# Changing a minibinder against a head decoration protein

The target is the head decoration protein of Pectinatus frisingensis.

Target sequence: MSIRDTVTGVSYDALIADSSVPALTKIVTLTAGQGILARGTILGITTSTGNAVVVKTGATDGSAAANCILADDNVDTTNAAVNATAYVSGVFTRDLLTVSTGDTVAVHEEELRDKSIYLTKISQ

Starting binder sequence: DNYYEPVKEFVNMQATVRYGNEAAELPPEAIRALGPEEFELNLDGVRMDRPGTYTFEALLEVRLKSGRVRTAIRRYEIEVPPPHQ

In silico complex, binder last:
């Protein structure tokens, strides 16, 4: 079985910076009540449930450690938990990652690197 | 930003498959260019014996006519029905 397709007529992905490391995925369950989450949100995993939340420095539930990066865009968790795709490896554009207000991407970079998730800056 | 730049050629390409929380890179020969802007993803070597959704993702590294190198993503889902009879 073969699929044939083209690269014309679509915007290019800015979040994935290059193909040097395969961008592998998993399914995560995003905890309800986090609002609308954007592609590129850094996620931590709560140890009690295994569910994903926006990473947060200082959290005591296990979600202070970056685990993966949300692959789906505009994921609305406001009223219910939602299953979504997240990257567990790859090379990503640092400036397009999202964390909670008051947190920073920089404090999570080594946590991501430990999981084969690397950050870089794409030259425009 | 809202700018689409035309593609000149493929620089590199890769494909991955996911089934549940299992993911793997496909062999390099599974994905090939058919022309400057067209590619083929060959799934013949992928075992899809278990029922459920197999998600394939092609990551295409392209040279734009401006000379810049960028990535494009294509995602395909194949549903394998449960065995019945």
């Amino acid at each position: 079985m073969s699929i044939r397709d083209t690269v014309t007529g679509v915007s290019y992905d800015a979040l994935i910076a290059d193909s040097s490391v395969p961008a592998l995925t998993k399914i995560v369950t995003l905890t309800a009540g986090q609002g609308i989450l954007a592609r590129g949100t850094i996620l931590g995993i709560t140890t009690s449930t295994g569910n994903a939340v926006v990473v947060k420095t200082g959290a005591t539930d296990g979600s202070a450690a970056a685990n993966c990066i949300l692959a789906d865009d505009n994921v609305d968790t406001t009223n219910a938990a939602v299953n979504a795709t997240a990257y567990v490896s790859g090379v990503f554009t640092r400036d397009l990652l999202t964390v909670s207000t008051g947190d920073t991407v920089a404090v999570h970079e080594e946590e991501l690197r430990d999981k084969s998730i690397y950050l870089t800056k794409i030259s425009q | 930003d809202n700018y689409y730049e035309p593609v000149k050629e493929f620089v590199n390409m890769q494909a991955t498959v996911r089934y549940g929380n299992e993911a793997a890179e496909l062999p390099p020969e599974a994905i090939r260019a058919l022309g400057p802007e067209e590619f083929e993803l060959n799934l013949d070597g992928v075992r899809m014996d278990r029922p459920g959704t197999y998600t394939f993702e092609a990551l295409l590294e392209v040279r734009l006519k401006s000379g810049r190198v960028r990535t494009a993503i294509r995602r395909y889902e194949i549903e394998v029905p449960p065995p019945h009879q």

All structures and outcomes here are computed predictions, and none has been tested in the laboratory.

## Mutant 1: R68Y

Q: Binder R68, on strand 6, makes no lasting contact with the target. What does R68Y do?

A: Predicted affinity is about unchanged, and the starting design remains the incumbent, the best so far. The tyrosine finds no steady partner either, which probably explains the indifference. Elsewhere, binder E61 gains a hydrogen bond to the backbone of target S19.

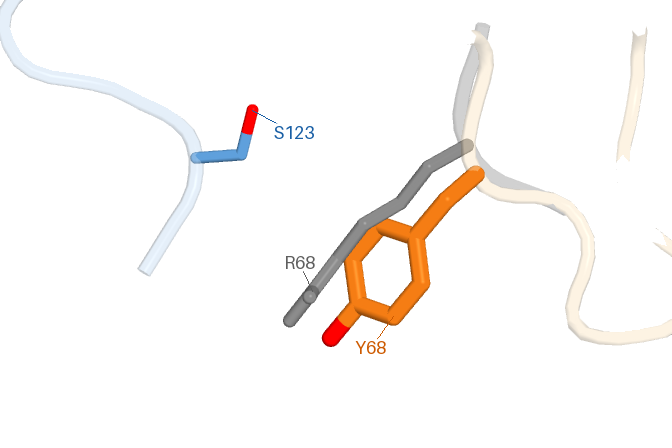
R68Y near target S123, with the old side chain in gray, the new one in orange and the target in blue. The close-ups each come from a single predicted structure, whose polar contacts are dashed; the description keeps to bonds found in a majority of the models.

## Mutant 2: R18L + L34Y

Q: On strand 1, binder R18 hydrogen-bonds to target T25 and lies against T25, K26 and I27, while binder loop residue L34 touches target R4. How does R18L + L34Y fare?

A: The modelled interface deteriorates, and no reliable binding arrangement emerges. Leucine cannot supply arginine's side-chain hydrogen bond, and tyrosine may fit poorly beside target R4. Either change could be responsible.

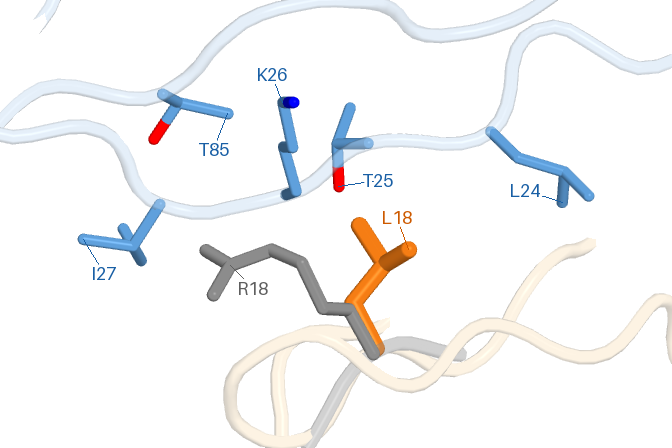
R18L overlaid beside target L24, T25, K26, I27 and T85.

## Mutant 3: I73N

Q: Binder I73, on strand 6, rests against target D13 and I16. What happens when I73N makes it polar?

A: The change is computed to be roughly neutral, so the incumbent stays. The asparagine has no steady contact, and the binder shifts. Its Y3 gains backbone pairing with target Y12, while its L59 and L60 lose their contacts with target I16 and V7. The gains may offset the losses.

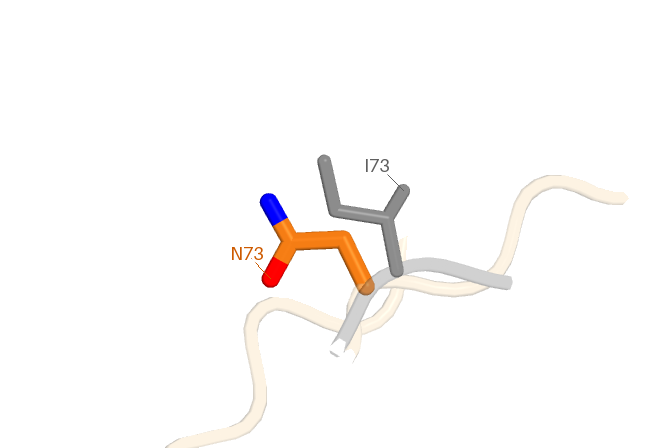
I73N in overlay, with no target residue near enough to draw.

## Mutant 4: Y4E + E37H

Q: In the binder's loops, Y4 only grazes target G9, while E37 pairs backbones with target V7 and touches target T8. What comes of Y4E + E37H?

A: Predicted affinity increases, and both changes enter the new incumbent. Binder E4 now sits against target G9, and binder H37 keeps the contacts the glutamate had. Binder E61 gains a bond to the backbone of target S19, though binder V62 leaves target V7. A closer fit at position 4 may help, but neither change can be credited alone.

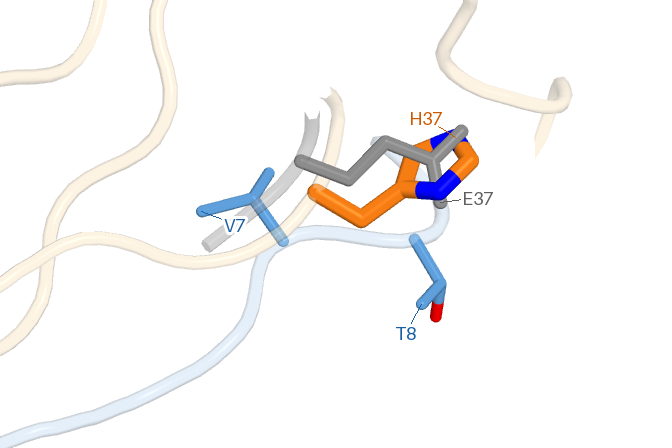
E37H with target V7 and T8.

## Mutant 5: R75T

Q: On the incumbent's strand 6, R75 forms a salt bridge with target D72 and touches target T85. What is the effect of R75T?

A: It is computed to be strongly unfavorable, leaving the binder without a dependable placement. Threonine is short and uncharged, so it cannot replace the salt bridge. Because this is a single change, it suggests that arginine's reach and positive charge matter here.

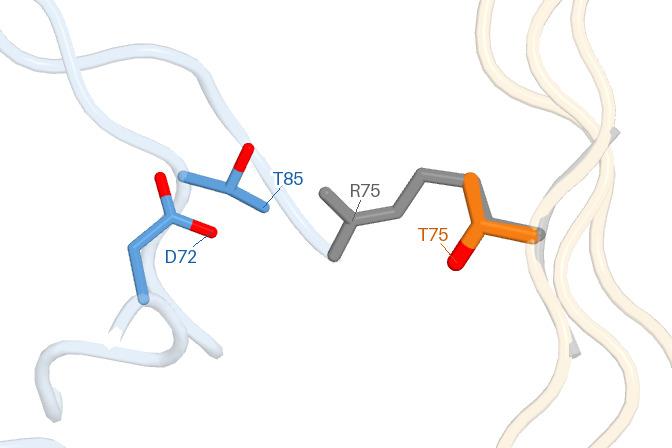
R75T overlaid beside target D72 and T85.

## Mutant 6: R18D + L43I

Q: Binder R18 still lies along target T25 to I27, and binder loop residue L43 touches target M1 and pairs with its backbone. How does R18D + L43I compare?

A: Predicted affinity decreases sharply, and the binding geometry is uncertain. Aspartate shortens the side chain and reverses its charge, while isoleucine branches close to the backbone and could disturb the pairing. Their effects cannot be separated.

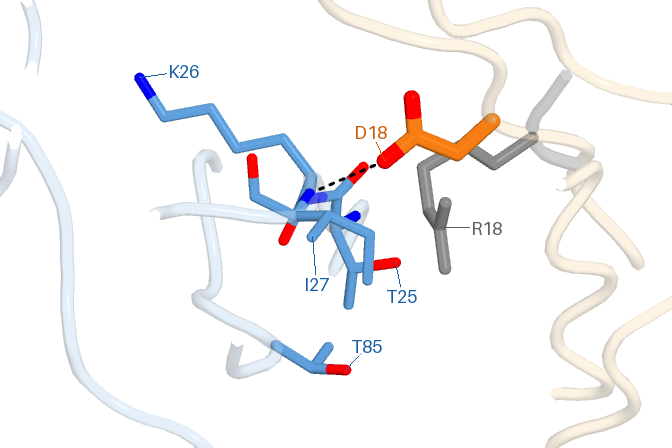
R18D with target T25, K26, I27 and T85.

## Mutant 7: I73D

Q: In the incumbent, I73 touches target I16. What follows when I73D puts an acid there?

A: The modelled interface deteriorates. The aspartate finds no steady partner and the binder moves: its R18 gains a salt bridge with target D72, but its N12 and Q14 let go of target S19. Since the similarly sized asparagine is tolerated in the starting design, the negative charge may be the problem.

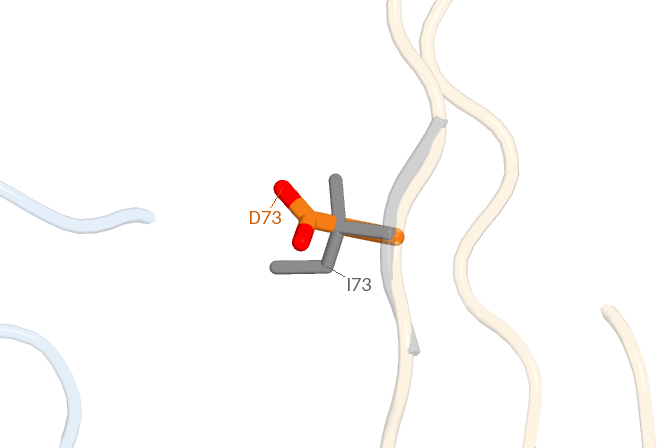
I73D in overlay, with no target residue within drawing range.

## Mutant 8: Y3D

Q: Binder Y3, in the N-terminal loop, just brushes target S11. Does Y3D make a difference?

A: Predicted affinity holds about level, and the change is not kept. The aspartate only skims target V10. With so little contact either way, this side chain probably contributes little.

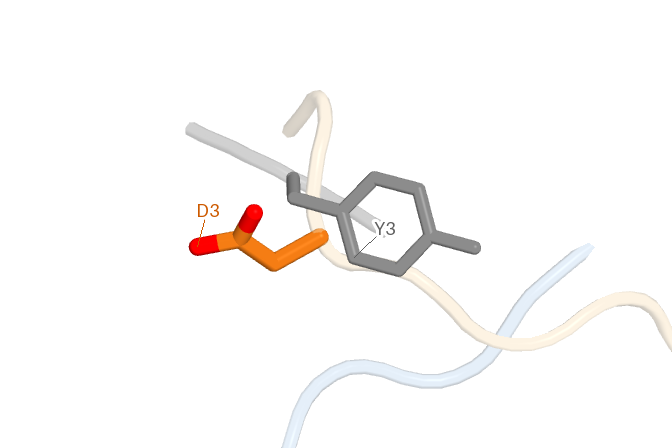
Y3D, with no target residue close enough to show.

## Mutant 9: Q14F

Q: Binder Q14, on strand 1, touches target S19 and hydrogen-bonds to the target backbone at S19 and A23. What does Q14F bring?

A: The change is computed to be unfavorable. The ring makes only glancing contact with target A23, and binder N12 and N21 lose their hydrogen bonds to target S19 and I27. Phenylalanine cannot bond to backbone groups as an amide does, which likely accounts for the decline.

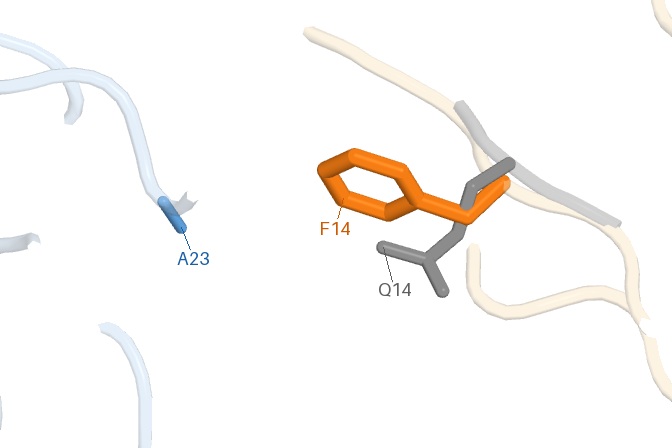
Q14F overlaid near target A23.

## Mutant 10: R18I + R75L

Q: Binder R18 contacts target T25 to I27, and binder R75 bridges to target D72. What if R18I + R75L makes both hydrophobic?

A: The modelled interface deteriorates severely, with no trustworthy arrangement of the two chains. Neither new side chain can form a hydrogen bond or salt bridge. Judging from R75T, losing R75 could be enough, so the share of R18I is unknown.

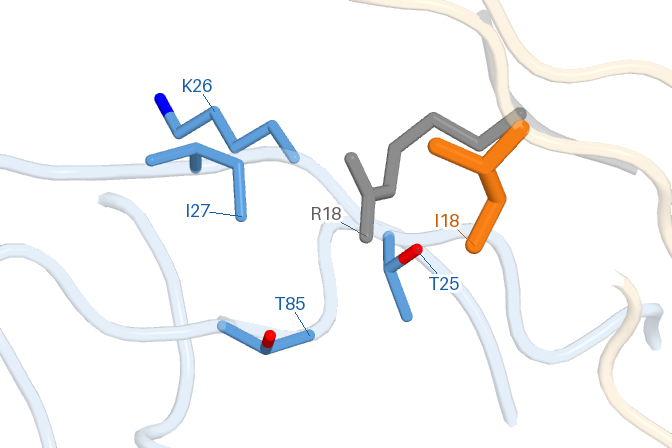
R18I overlaid beside target T25, K26, I27 and T85.

## Mutant 11: R75H + Y76L

Q: Binder R75 pairs with target D72, and its strand 6 neighbor Y76 lies against target I3 and D5, hydrogen-bonding to the latter. Where does R75H + Y76L lead?

A: Predicted affinity decreases greatly, and the binder cannot be placed with confidence. Histidine is shorter than arginine and mostly neutral, so it is probably a poor partner for the aspartate. Leucine lacks tyrosine's hydroxyl, which may add to the cost.

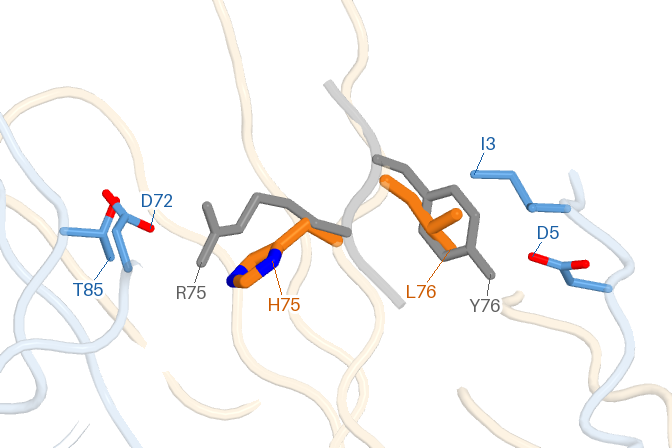
R75H and Y76L overlaid beside target I3, D5, D72 and T85.

## Mutant 12: E25D + E61S

Q: Binder E25, on strand 2, touches target P22. Binder E61, on strand 5, meets target D18 and S19 and hydrogen-bonds to the serine's backbone and side chain. How does E25D + E61S turn out?

A: The pair is computed to be highly unfavorable, and no clear binding mode results. Both side chains become shorter. Serine may fail to reach target S19, although the change at position 25 could also contribute.

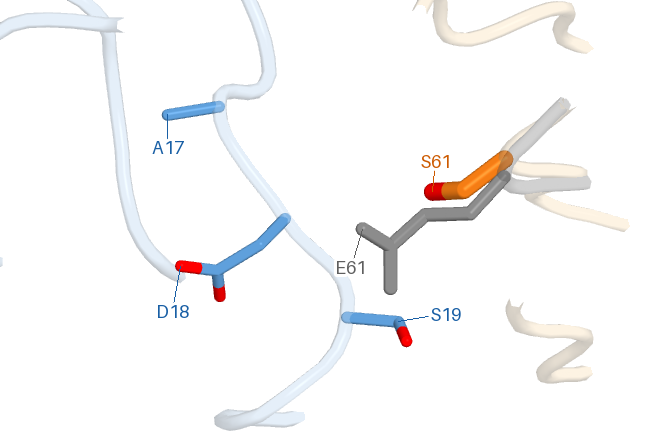
E61S overlaid beside target A17, D18 and S19.

## Mutant 13: Q14F + L43K

Q: Binder Q14 bonds to the target backbone at S19 and A23, and binder L43 pairs with target M1. What does Q14F + L43K do?

A: Predicted affinity decreases. The phenylalanine rests on target A23, while the lysine keeps the backbone pairing and touches target M1 and I3. Binder T16 and R18 lose contact with target L24 and T25. The result resembles Q14F alone, so the missing amide is a plausible cause.

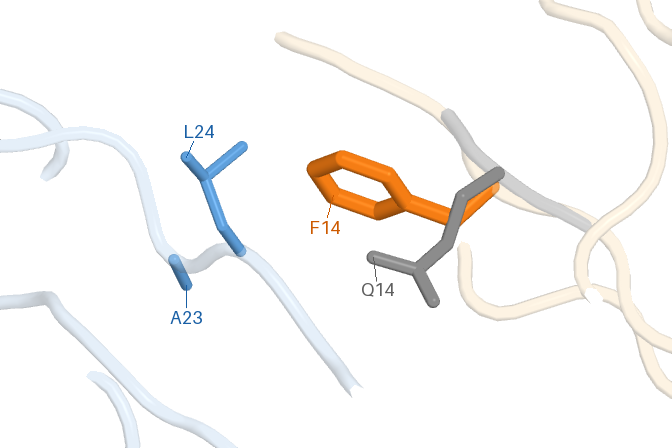
Q14F overlaid near target A23 and L24.

## Mutant 14: E4H + T71Q

Q: Binder E4 touches target G9, while binder T71, on strand 6, sits against target I16 and hydrogen-bonds to its backbone. What results from E4H + T71Q?

A: The modelled interface deteriorates markedly, and the binder's position is left in doubt. The longer glutamine might not preserve threonine's close hydrogen bond, but an effect of the histidine cannot be excluded.

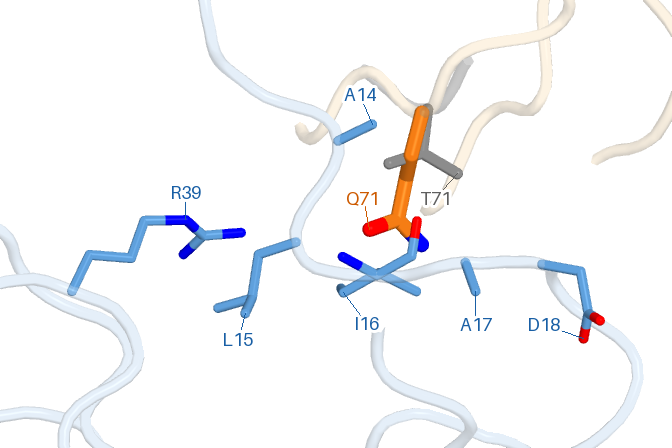
T71Q overlaid beside target A14 to D18 and R39.

## Mutant 15: E4M

Q: The incumbent's loop residue E4 contacts only target G9. What happens with E4M?

A: The modelled interface improves, and this mutant becomes the incumbent. Methionine lies along target G9, V10 and S11, and binder A72 gains contact with target V7. In this binding arrangement, a flexible nonpolar chain seems to cover the target loop better than a charged one.

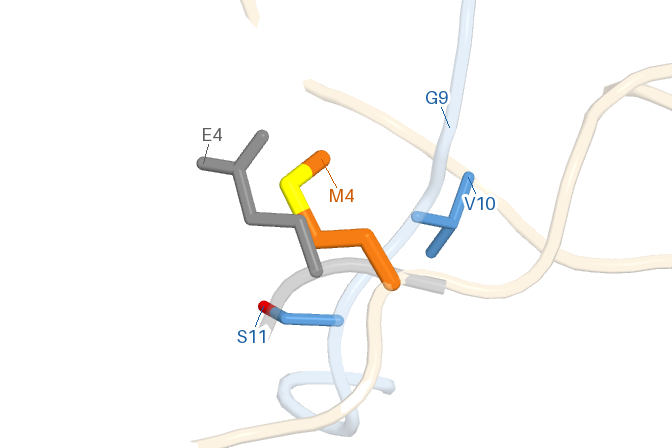
E4M with target G9, V10 and S11.

## Mutant 16: M4Y + E29S

Q: Binder M4 now spans target G9 to S11, whereas binder loop residue E29 has no regular partner. How does M4Y + E29S perform?

A: Predicted affinity decreases steeply. The tyrosine reaches only target G9, the serine stays off the target, and binder N12 and Q14 lose their hydrogen bonds to target S19. A rigid ring may follow the loop less well than methionine, though E29S could act indirectly.

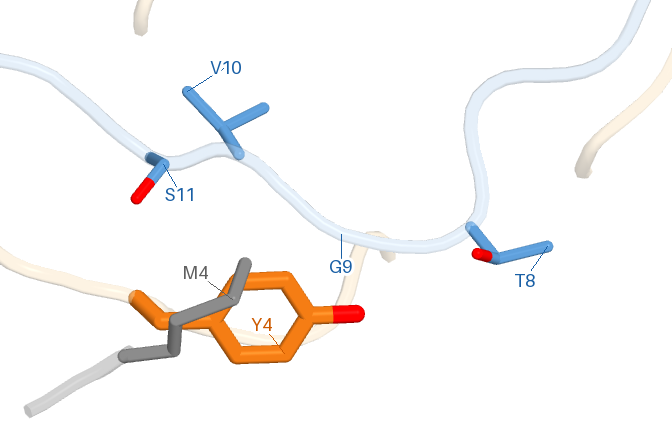
M4Y with target T8, G9, V10 and S11.

## Mutant 17: E25R + R68N

Q: Binder E25 touches target P22, and in this incumbent binder R68 touches target Q124. What is the effect of E25R + R68N?

A: The combination is computed to be very unfavorable. Both new residues keep those partners. Binder Q14 loses its bond to the backbone of target A23, while some packing is gained elsewhere. These contacts do not explain so large a drop.

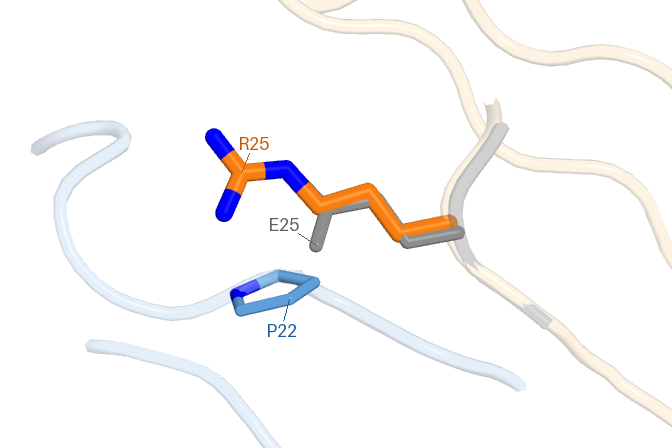
E25R with target P22.

## Mutant 18: E57R

Q: Binder E57, on strand 5, has only faint contact with target A23 and Y87. What does reversing its charge with E57R do?

A: Predicted affinity increases greatly, making this the incumbent. The arginine forms salt bridges with target D72 and D73, and the binder shifts. Binder R18 now also bridges to target D72 and bonds to the backbone of target N83, while binder E5 and V7 give up backbone pairing with target V10 and T8.

Matching the acidic patch with a positive charge is the likely benefit. The bridge from binder R18 also appears in the unfavorable I73D mutant, so it is probably not sufficient by itself.

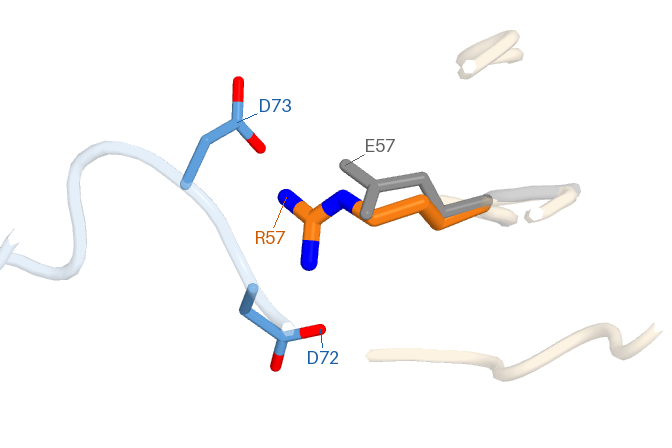
E57R overlaid beside target D72 and D73.

## Mutant 19: M4E

Q: In the shifted incumbent, M4 lies against target V10, S11 and Y12. What happens when M4E restores the glutamate?

A: The modelled interface is about as good as before, and the incumbent keeps methionine. The glutamate merely grazes target G9 and V10, while binder V11 gains contact with target S19. Methionine's earlier advantage seems to depend on context, perhaps mattering less once the new salt bridges are present.

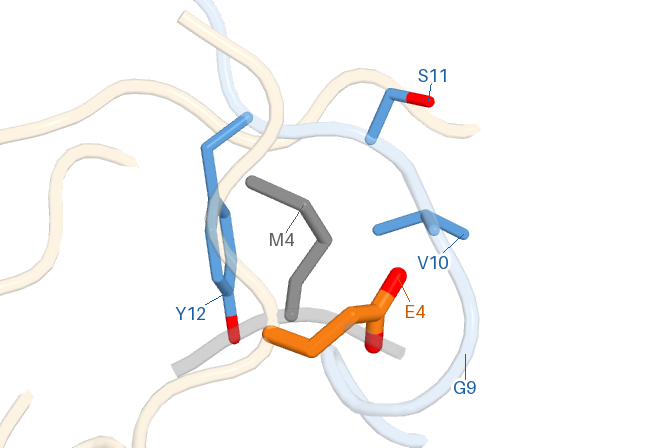
M4E with target G9, V10, S11 and Y12.

## The resulting design: Y4M + E37H + E57R

The best design overall is mutant 18, which carries Y4M + E37H + E57R relative to the start. It is computed to be far more favorable than the starting binder, and its interface is predicted with confidence.

Final binder sequence: DNYMEPVKEFVNMQATVRYGNEAAELPPEAIRALGPHEFELNLDGVRMDRPGTYTFRALLEVRLKSGRVRTAIRRYEIEVPPPHQ

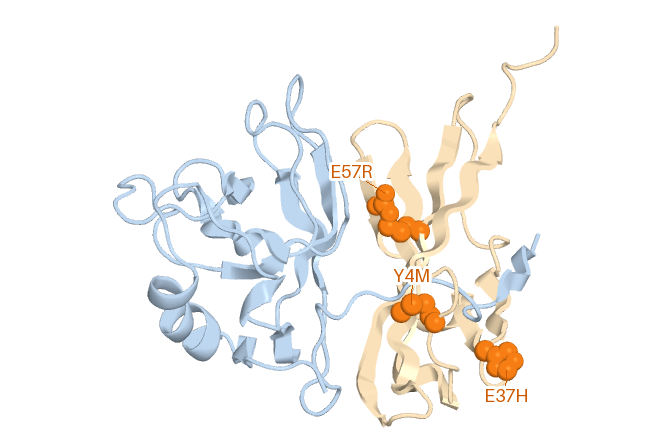
The whole final complex, with the target in pale blue, the binder in pale orange and the side chains that differ from the start as orange spheres.

## What this target wants from a binder

Most clearly, the predictions favor long, positive side chains facing target D72 and D73. Binder R18, R57 and R75 all form salt bridges there in the final model. Single changes support arginine at 57 and 75, whereas the evidence for R18 comes from paired changes.

The target's N-terminal stretch, M1 to V7, is held by backbone pairing with binder H37, F39, L41 and L43. Binder E40 complements target R4, and binder R74 and Y76 engage target D5. Most of these positions are not tested individually, so their value is inferred from the model.

At binder position 14, the predictions prefer a hydrogen-bonding amide to an aromatic ring. Methionine suits position 4, although glutamate does about as well once R57 is present. Binder positions 3 and 68 each tolerate a single change while making little contact.

The predictions argue against removing the arginines that face the acidic patch, and against phenylalanine at binder position 14 or aspartate at 73. They also suggest caution with binder E25, E61, T71 and Y76, whose replacements are strongly unfavorable but are seen only alongside another change.